# Substitutions in an antibody Fv modelled against a Paenibacillus KTSC domain

The target was a KTSC domain-containing protein from Paenibacillus, and the sequence used may represent one domain of it. The binder was an antibody Fv. All structures and binding effects described here were computed, and none was measured in the laboratory.

Target sequence: MLVPVESKQIAFCSYNEGESSLYLYYHTGDVAIFSSIGKTDYQSIIDSPNRYDTLMMIMKKSHTCAEIDPNFPELRMD

Starting Fv: VH: EVQLVESGGGLVKPGGSLKLSCAASGFTFSDYGMSWVRQTPEKRLEWVAMINSSGSSIYYPDSVKGRFTISRDNAKNTLYLQMSSLRSEDTAMYYCARDYVPFLFQYWGQGTLVTVSA VL: DIQMTQSPASQSASLGESVTITCLASQTTNGLIAWYQQKPGKSPQLLIYAVDYLEDGVPSRFSGSGSGTKFSFKISSLQAEDFVSYYCQQGDLDTVTFGGGTKLEIK

Computed backbone of the complex, before any changes:
């Protein structure tokens, strides 16, 4: 199931529970796939009033924020 | 206003080649993935090519792979489709589309007709 | 590859009625499901994306639903301009399949 992420670069996300993989769909025509994402973390993204911010916080735990959004400020993300 | 204007269609014999162009305006062309989608005389819709915003990722269905080449010139806001080894089943109206995400065709041009006939 | 079986191929209805068009996928989809309207002589226009999200400017009488292999598109309170053709579409990471289309005709 695709869930909107209201941001400039990322249009949707989805989660494959069997793979524990998060899928990110970009307006640029790219798709990024991230493994080892827990279902609880995914649930917190889709339940959030600001899905982009929650997505970045979850990805910060795995140090992948720069790969998701190269303009994402890495400073003060902890 | 998003506008997509295709050109370069025409009549060509089997085995021939043709290059289609799509002029884009009303948006930042370099921020979006783009596709070509065709509609056959039987009104069937078929996706034929996709290119991401930078041109680094390109996708084709098996039916055209090796015969069609999608490309873009972001400085000229133009999308291209080079077609070769054309067959009668390639006869269609060819649409340029701006993708919302890969394979979701948000805006379509008016189309350019390609007829492949002996 | 996923096949999309769209039904019915044609449908007659009266102004003010509701109609439902179905697409069956040959296998479970990822939910990248879209519905397009095509007026005679014009290119397709996106109406519904991601199963049930309306494109900006699309009237609320249009709706989508479904999951797994079965997806539905509904028009409530049919208007004269709605009697045109409709297509479903599914996408995957490397394949795109359209349904065969439904022509909606005024009774």
């Amino acid at each position: 199931m695709l869930v909107p992420v209201e941001s400039k670069q990322i249009a949707f996300c989805s989660y494959n529970e069997g793979e524990s993989s998060l899928y990110l769909y970009y307006h640029t025509g790219d798709v990024a796939i991230f493994s080892s994402i827990g279902k609880t973390d995914y649930q917190s993204i889709i339940d959030s009033p600001n899905r982009y911010d929650t997505l970045m916080m979850i990805m910060k735990k795995s140090h992948t924020c720069a790969e998701i959004d190269p303009n994402f400020p890495e400073l003060r993300m902890d | 206003e998003v506008q997509l204007v295709e050109s370069g269609g025409g009549l060509v014999k089997p085995g021939g080649s043709l290059k289609l162009s799509c002029a884009a305006s009303g948006f930042t062309f370099s921020d979006y993935g783009m596709s070509w989608v065709r509609q056959t005389p039987e009104k069937r819709l078929e996706w034929v090519a996709m290119i991401n915003s930078s041109g680094s990722s390109i996708y084709y269905p098996d039916s055209v792979k090796g015969r069609f080449t999608i490309s873009r010139d972001n400085a000229k806001n133009t999308l291209y489709l080079q077609m070769s080894s054309l067959r009668s089943e390639d006869t269609a109206m060819y649409y340029c589309a701006r993708d919302y995400v890969p394979f979701l065709f948000q805006y379509w041009g008016q189309g350019t007709l390609v007829t492949v006939s002996a | 590859d996923i096949q999309m079986t769209q039904s019915p191929a044609s449908q007659s209805a009266s102004l003010g009625e509701s109609v439902t068009i179905t697409c069956l996928a040959s296998q479970t989809t990822n939910g990248l499901i879209a519905w397009y309207q095509q007026k005679p002589g014009k290119s397709p226009q996106l109406l519904i994306y991601a199963v049930d999200y309306l494109e900006d400017g699309v009237p609320s009488r249009f709706s989508g639903s479904g999951s797994g292999t079965k997806f539905s598109f509904k028009i409530s309170s049919l208007q004269a301009e709605d009697f045109v053709s409709y297509y479903c579409q599914q996408g995957d990471l490397d394949t795109v399949t359209f349904g065969g289309g439904t022509k909606l005709e005024i009774k």

The site comprised target strand residues A11, F12, Y23, Y25, Y26 and G29 to V31, together with loop residues M1 to P4, H27 and T28. In the starting model, VH lay against the stretch from H27 to V31 and reached A11, F12 and Y25 through CDR-H3, while VL met L2, P4, F12 and V31. Antibody residues carry a VH or VL label and are numbered sequentially along each chain. Each mutant was built on the running best and compared with it.

## VH P102V

Predicted binding was reduced by VH P102V. The CDR-H3 proline had rested against target G29, D30 and V31, whereas the valine mutant could not be placed on the target with confidence. Valine may have given up the ring's restraint on the loop without reaching far enough to compensate.

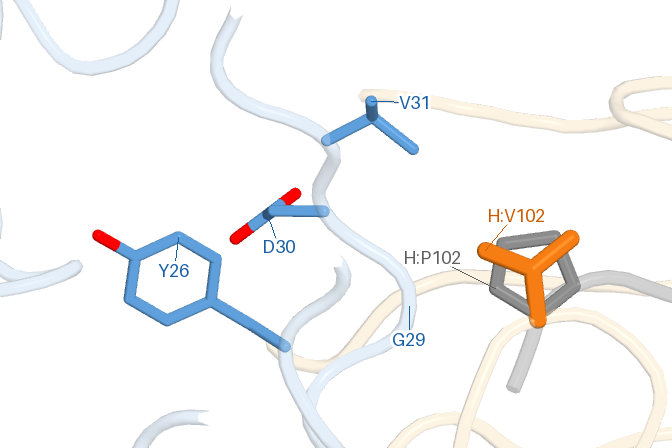
VH P102V is shown near target Y26, G29, D30 and V31, with the old side chain in gray, the new one in orange and target residues in blue. These views use one predicted model apiece and draw its polar contacts as dashes; the discussion ignores those that don't recur across predictions.

## VH S53K

VH S53K was a poorer predicted binder. The serine, in CDR-H2, had lain against target T28 and shared a backbone-to-backbone hydrogen bond with it. No reliable pose emerged with lysine, whose long, charged side chain may have been hard to accommodate where the backbones approached so closely.

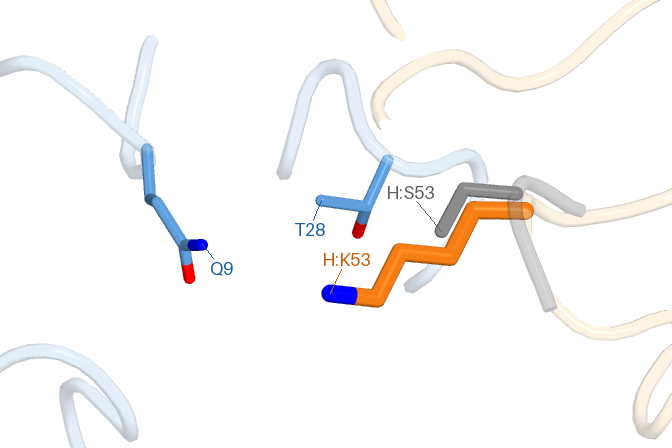
VH S53K is shown with target Q9 and T28.

## VL Y53F

With VL Y53F, predicted binding was essentially unchanged. Phenylalanine at this CDR-L2 position packed against target P4 as tyrosine had, and VH N52 gained packing with target D30. Aromatic rings stack well on proline, and the hydroxyl appeared dispensable. The starting Fv remained the running best.

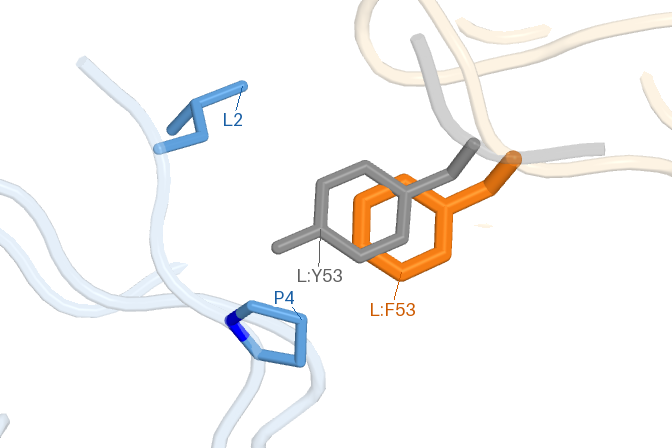
VL Y53F is shown with target L2 and P4.

## VH P102I

VH P102I came out ahead in the prediction and became the running best. Isoleucine kept proline's contacts with target G29 and V31 but not that with D30. Since valine had fared worse, branching alone was not the explanation. The additional carbon may have let isoleucine fill the nonpolar space beside target V31 more completely.

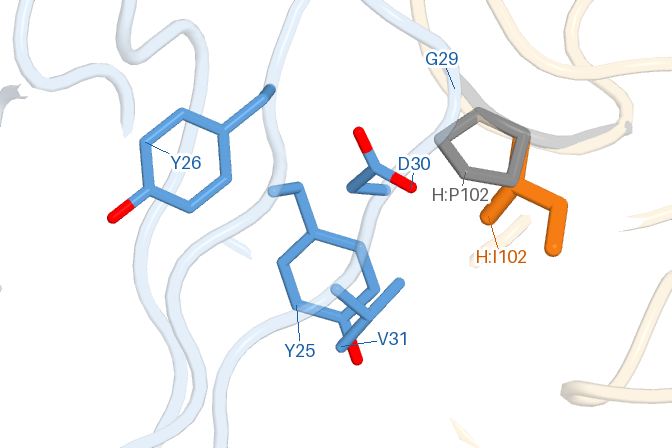
VH P102I is shown with target Y25, Y26, G29, D30 and V31.

## VH V101S

VH V101S was expected to hurt binding. This CDR-H3 valine had sat against the rings of target F12 and Y25, and the serine mutant gave no dependable model of the complex. A small polar side chain offers those rings less nonpolar surface, which may have mattered in this particular background.

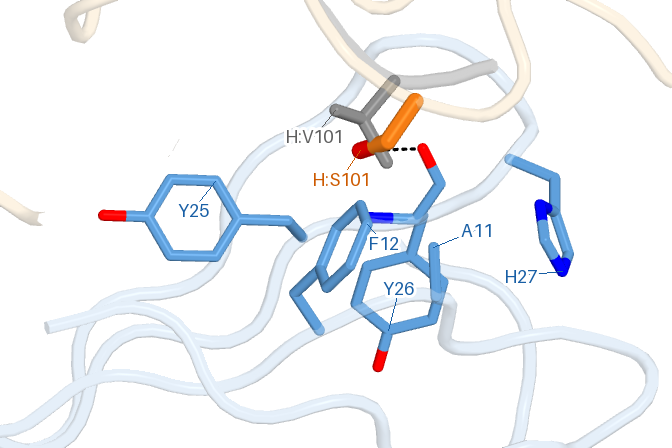
VH V101S is shown with target A11, F12, Y25, Y26 and H27.

## VL Y53N

Predicted binding was much weaker with VL Y53N. The tyrosine had covered target P4, and with asparagine the position of the Fv became uncertain. Taken with the tolerance of phenylalanine, this suggested that the broad ring was the useful feature, one that a short amide could not replace.

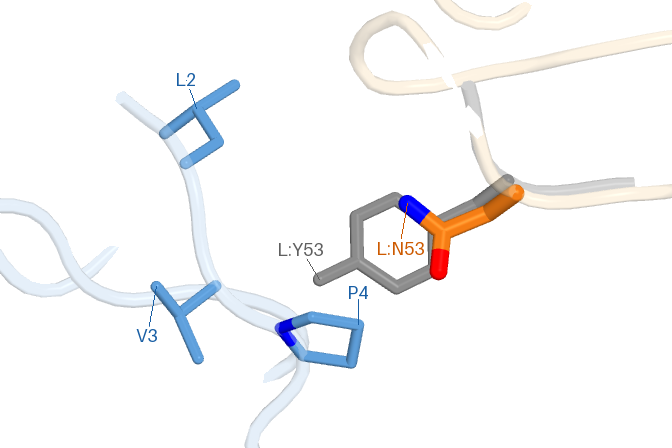
VL Y53N is shown with target L2, V3 and P4.

## VL Y49K

VL Y49K improved predicted binding and was carried forward alongside VH P102I. This framework position, just before CDR-L2, contacted target F12 as either tyrosine or lysine. Lysine can lay its methylene groups along an aromatic ring or present its charge to the ring face, but the unchanged contacts did not reveal why it was favored.

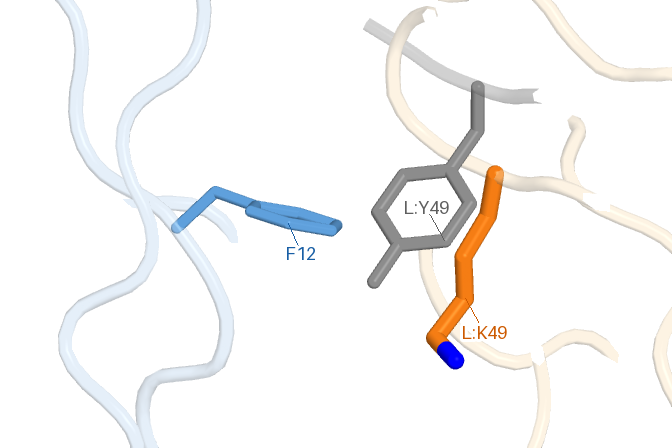
VL Y49K is shown with target F12.

## VH V101S/VL V96A

The double mutant VH V101S/VL V96A was a better predicted binder and became the running best. VH S101 retained valine's contact with target F12 but lost that with Y25. VL position 96, in CDR-L3, had no persistent target contact before or after. Elsewhere, VH L104 came to rest on target F12, and VL L93 lost contact with target Y23.

Smaller side chains may have allowed CDR-H3 to settle differently around target F12. However, VH V101S had reduced predicted binding before VL Y49K was present, and VL V96A was never tested alone, so neither substitution could be given the credit.

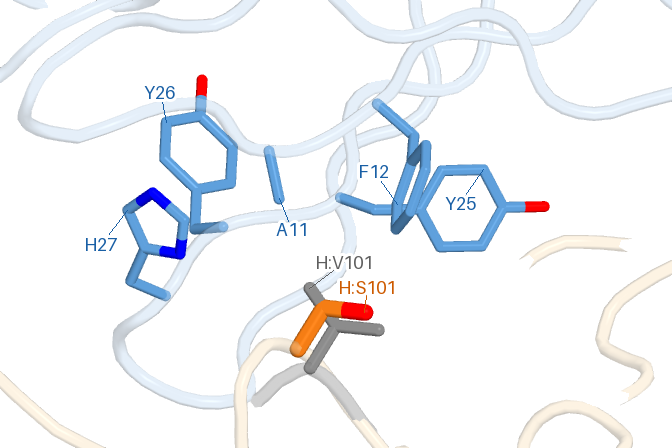
VH V101S is shown with target A11, F12, Y25, Y26 and H27.

## VH Y100L/VL Y53N

VH Y100L/VL Y53N fell far behind in the prediction. Leucine, in CDR-H3, preserved the packing against target F12 and H27 and the backbone hydrogen bond to H27, but no longer reached A11. VL N53 still touched target P4, while VH I102 lost target V31. Removing two aromatic rings probably thinned the packing even where contacts persisted, although this mutant alone could not apportion the loss.

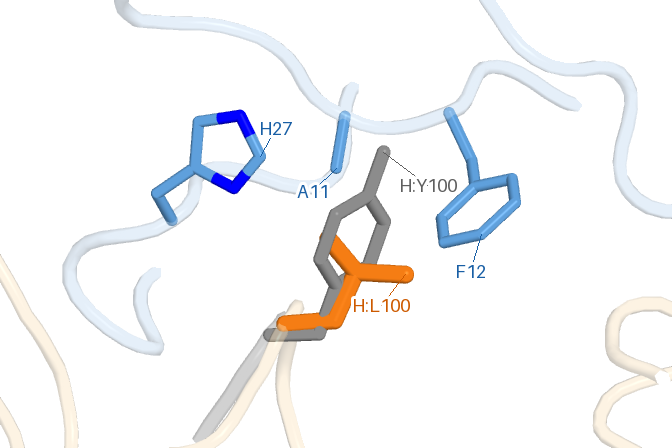
VH Y100L is shown with target A11, F12 and H27.

## VH S57G

VH S57G sharply reduced predicted binding. The CDR-H2 serine had only grazed target D30, and glycine made no lasting contact. The losses extended further: VH I102 and VL L93 both left target V31, and VL A50 left target L2. Glycine may have loosened the loop and shifted the whole Fv, since the local contact seemed too slight to explain the result.

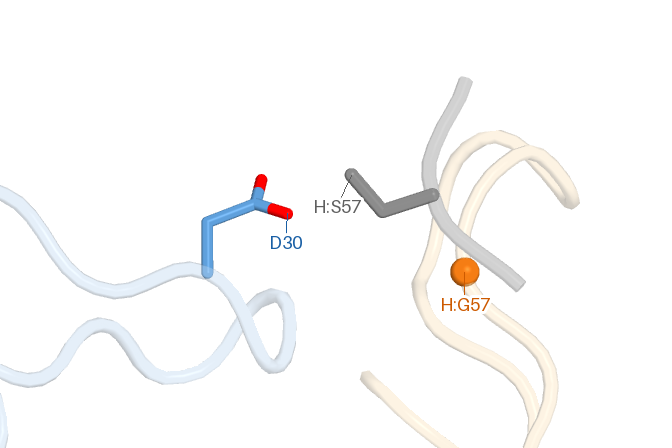
VH S57G is shown with target D30.

## VH Y32V

VH Y32V made no clear difference to predicted binding and was not retained. The CDR-H1 tyrosine had packed against target H27, whereas valine merely brushed H27 and T28. VH I102 gained target Y25 and VL L93 regained target Y23, while VH S101 lost target F12. These shifts may have offset one another, and the ring did not appear essential.

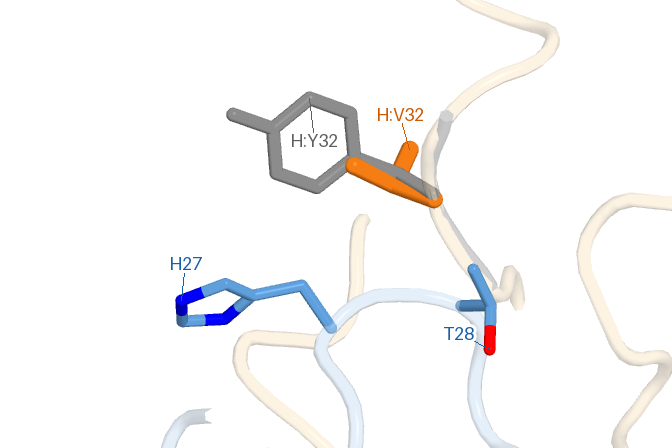
VH Y32V is shown with target H27 and T28.

## VH Y100L

On its own, VH Y100L gave weaker predicted binding. Leucine again kept target F12 and H27, including the backbone hydrogen bond, and again lost A11. The longer, flatter tyrosine probably spanned this patch better. The larger decline of the earlier double mutant, made on the same running best, implied that VL Y53N had added a penalty of its own.

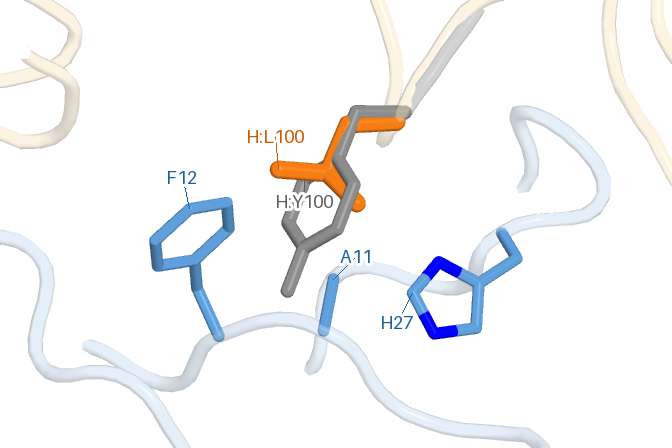
VH Y100L is shown with target A11, F12 and H27.

## VH N52Q

VH N52Q was a much poorer predicted binder. Asparagine in CDR-H2 had lain against target G29 and hydrogen-bonded to D30, but the glutamine mutant had no well-defined binding mode. Because both residues carry an amide, length was the likely problem: an extra methylene could have carried the group past its partner or crowded the target backbone.

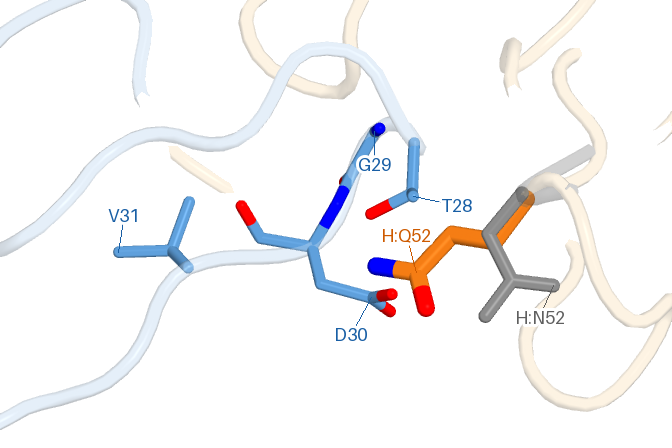
VH N52Q, laid onto the earlier design's pose, is shown with target T28, G29, D30 and V31.

## VH D31T/G33L

Predicted binding was greatly reduced by VH D31T/G33L. Within CDR-H1, D31 had been in marginal contact with target H27 and T28, while G33 had hydrogen-bonded to them backbone to backbone. The mutant yielded no trustworthy pose. A leucine in place of glycine could have obstructed that close approach, though the two substitutions were not separated.

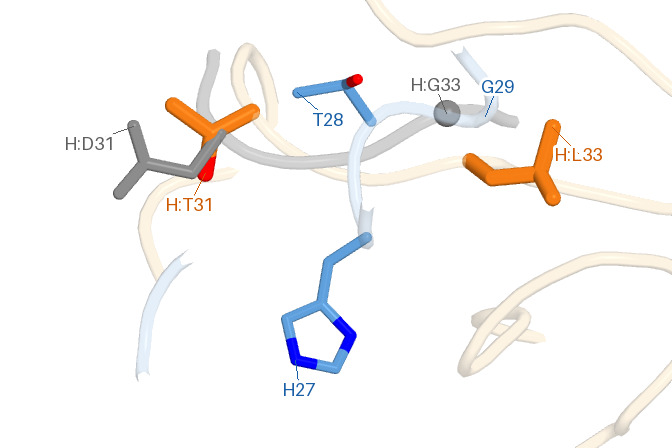
VH G33L and VH D31T are shown with target H27, T28 and G29.

## VH G33D/VL A50I

VH G33D/VL A50I was expected to hurt binding severely. VH G33 had paired with the backbone of target H27 and T28, and VL A50, in CDR-L2, had nestled against target L2 and F12. The mutant complex could not be modelled convincingly. Both substitutions added bulk at close contacts, and aspartate also added charge, so either could have been responsible.

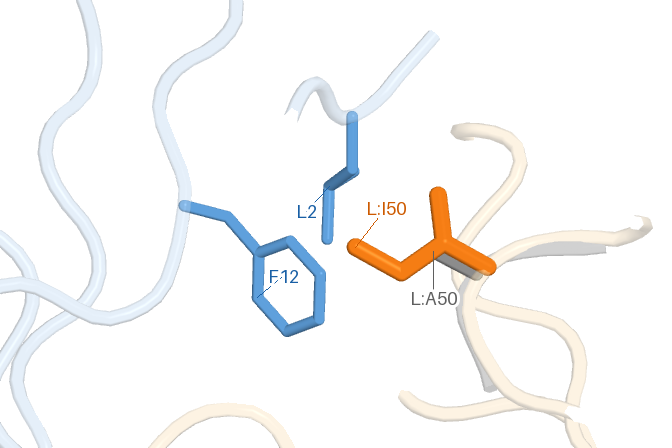
VL A50I, laid onto the earlier design's pose, is shown with target L2 and F12.

## VH D99N

Predicted binding was stronger with VH D99N, which became the running best. This CDR-H3 residue made only glancing contact with target H27 in either form. VH I102 gained target Y25, while VH M50, N52 and I102 all lost their packing against target G29. Removing a negative charge may have eased burial of the loop or adjusted its shape, but the direct contact did not explain the gain.

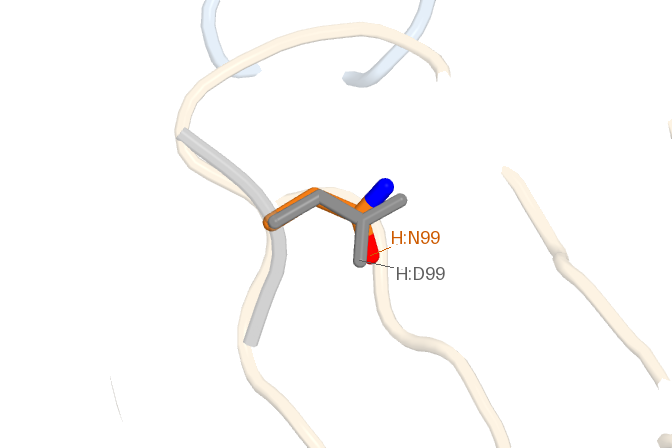
VH D99N is shown alone, with no target residue close enough to be drawn.

## The overall best design

The overall best combined VH D99N/V101S/P102I with VL Y49K/V96A. It was a far better predicted binder than the starting Fv, and its interface was modelled with confidence.

Final Fv: VH: EVQLVESGGGLVKPGGSLKLSCAASGFTFSDYGMSWVRQTPEKRLEWVAMINSSGSSIYYPDSVKGRFTISRDNAKNTLYLQMSSLRSEDTAMYYCARNYSIFLFQYWGQGTLVTVSA VL: DIQMTQSPASQSASLGESVTITCLASQTTNGLIAWYQQKPGKSPQLLIKAVDYLEDGVPSRFSGSGSGTKFSFKISSLQAEDFVSYYCQQGDLDTATFGGGTKLEIK

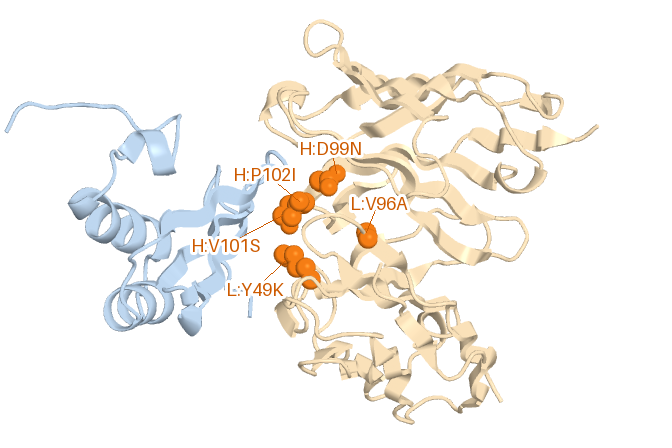
The final complex is shown with the target in pale blue, the binder in pale orange and the side chains that differ from the start as orange spheres.

## What the predictions favored at this site

Along target H27 to D30, the predictions favored compact side chains and close hydrogen bonding. VH G33 and S53 paired with the target backbone, and VH N52 bonded to target D30. Every mutant that enlarged one of these residues came out behind, although VH G33 was only changed alongside other positions. Serine was also preferred to glycine at VH 57, despite its slight contact.

The remaining interface rested largely on nonpolar packing. Target F12 was surrounded by VH Y100, S101 and L104 and VL K49 and A50, with tyrosine preferred to leucine at VH 100 and lysine to tyrosine at VL 49. Target Y25 and V31 were met by VH 102, where isoleucine was favored and valine was not. VL L93 also covered target V31, and VL L32 covered target L2. Target P4 was best served by an aromatic ring at VL 53, either tyrosine or phenylalanine.

Neutral asparagine was favored over aspartate at VH 99, VH 32 tolerated valine, and serine at VH 101 came out ahead only in the company of VL K49 and A96. Overall, the predictions argued against adding bulk along target H27 to D30, introducing glycine at VH 57, or removing the rings at VH 100 and VL 53.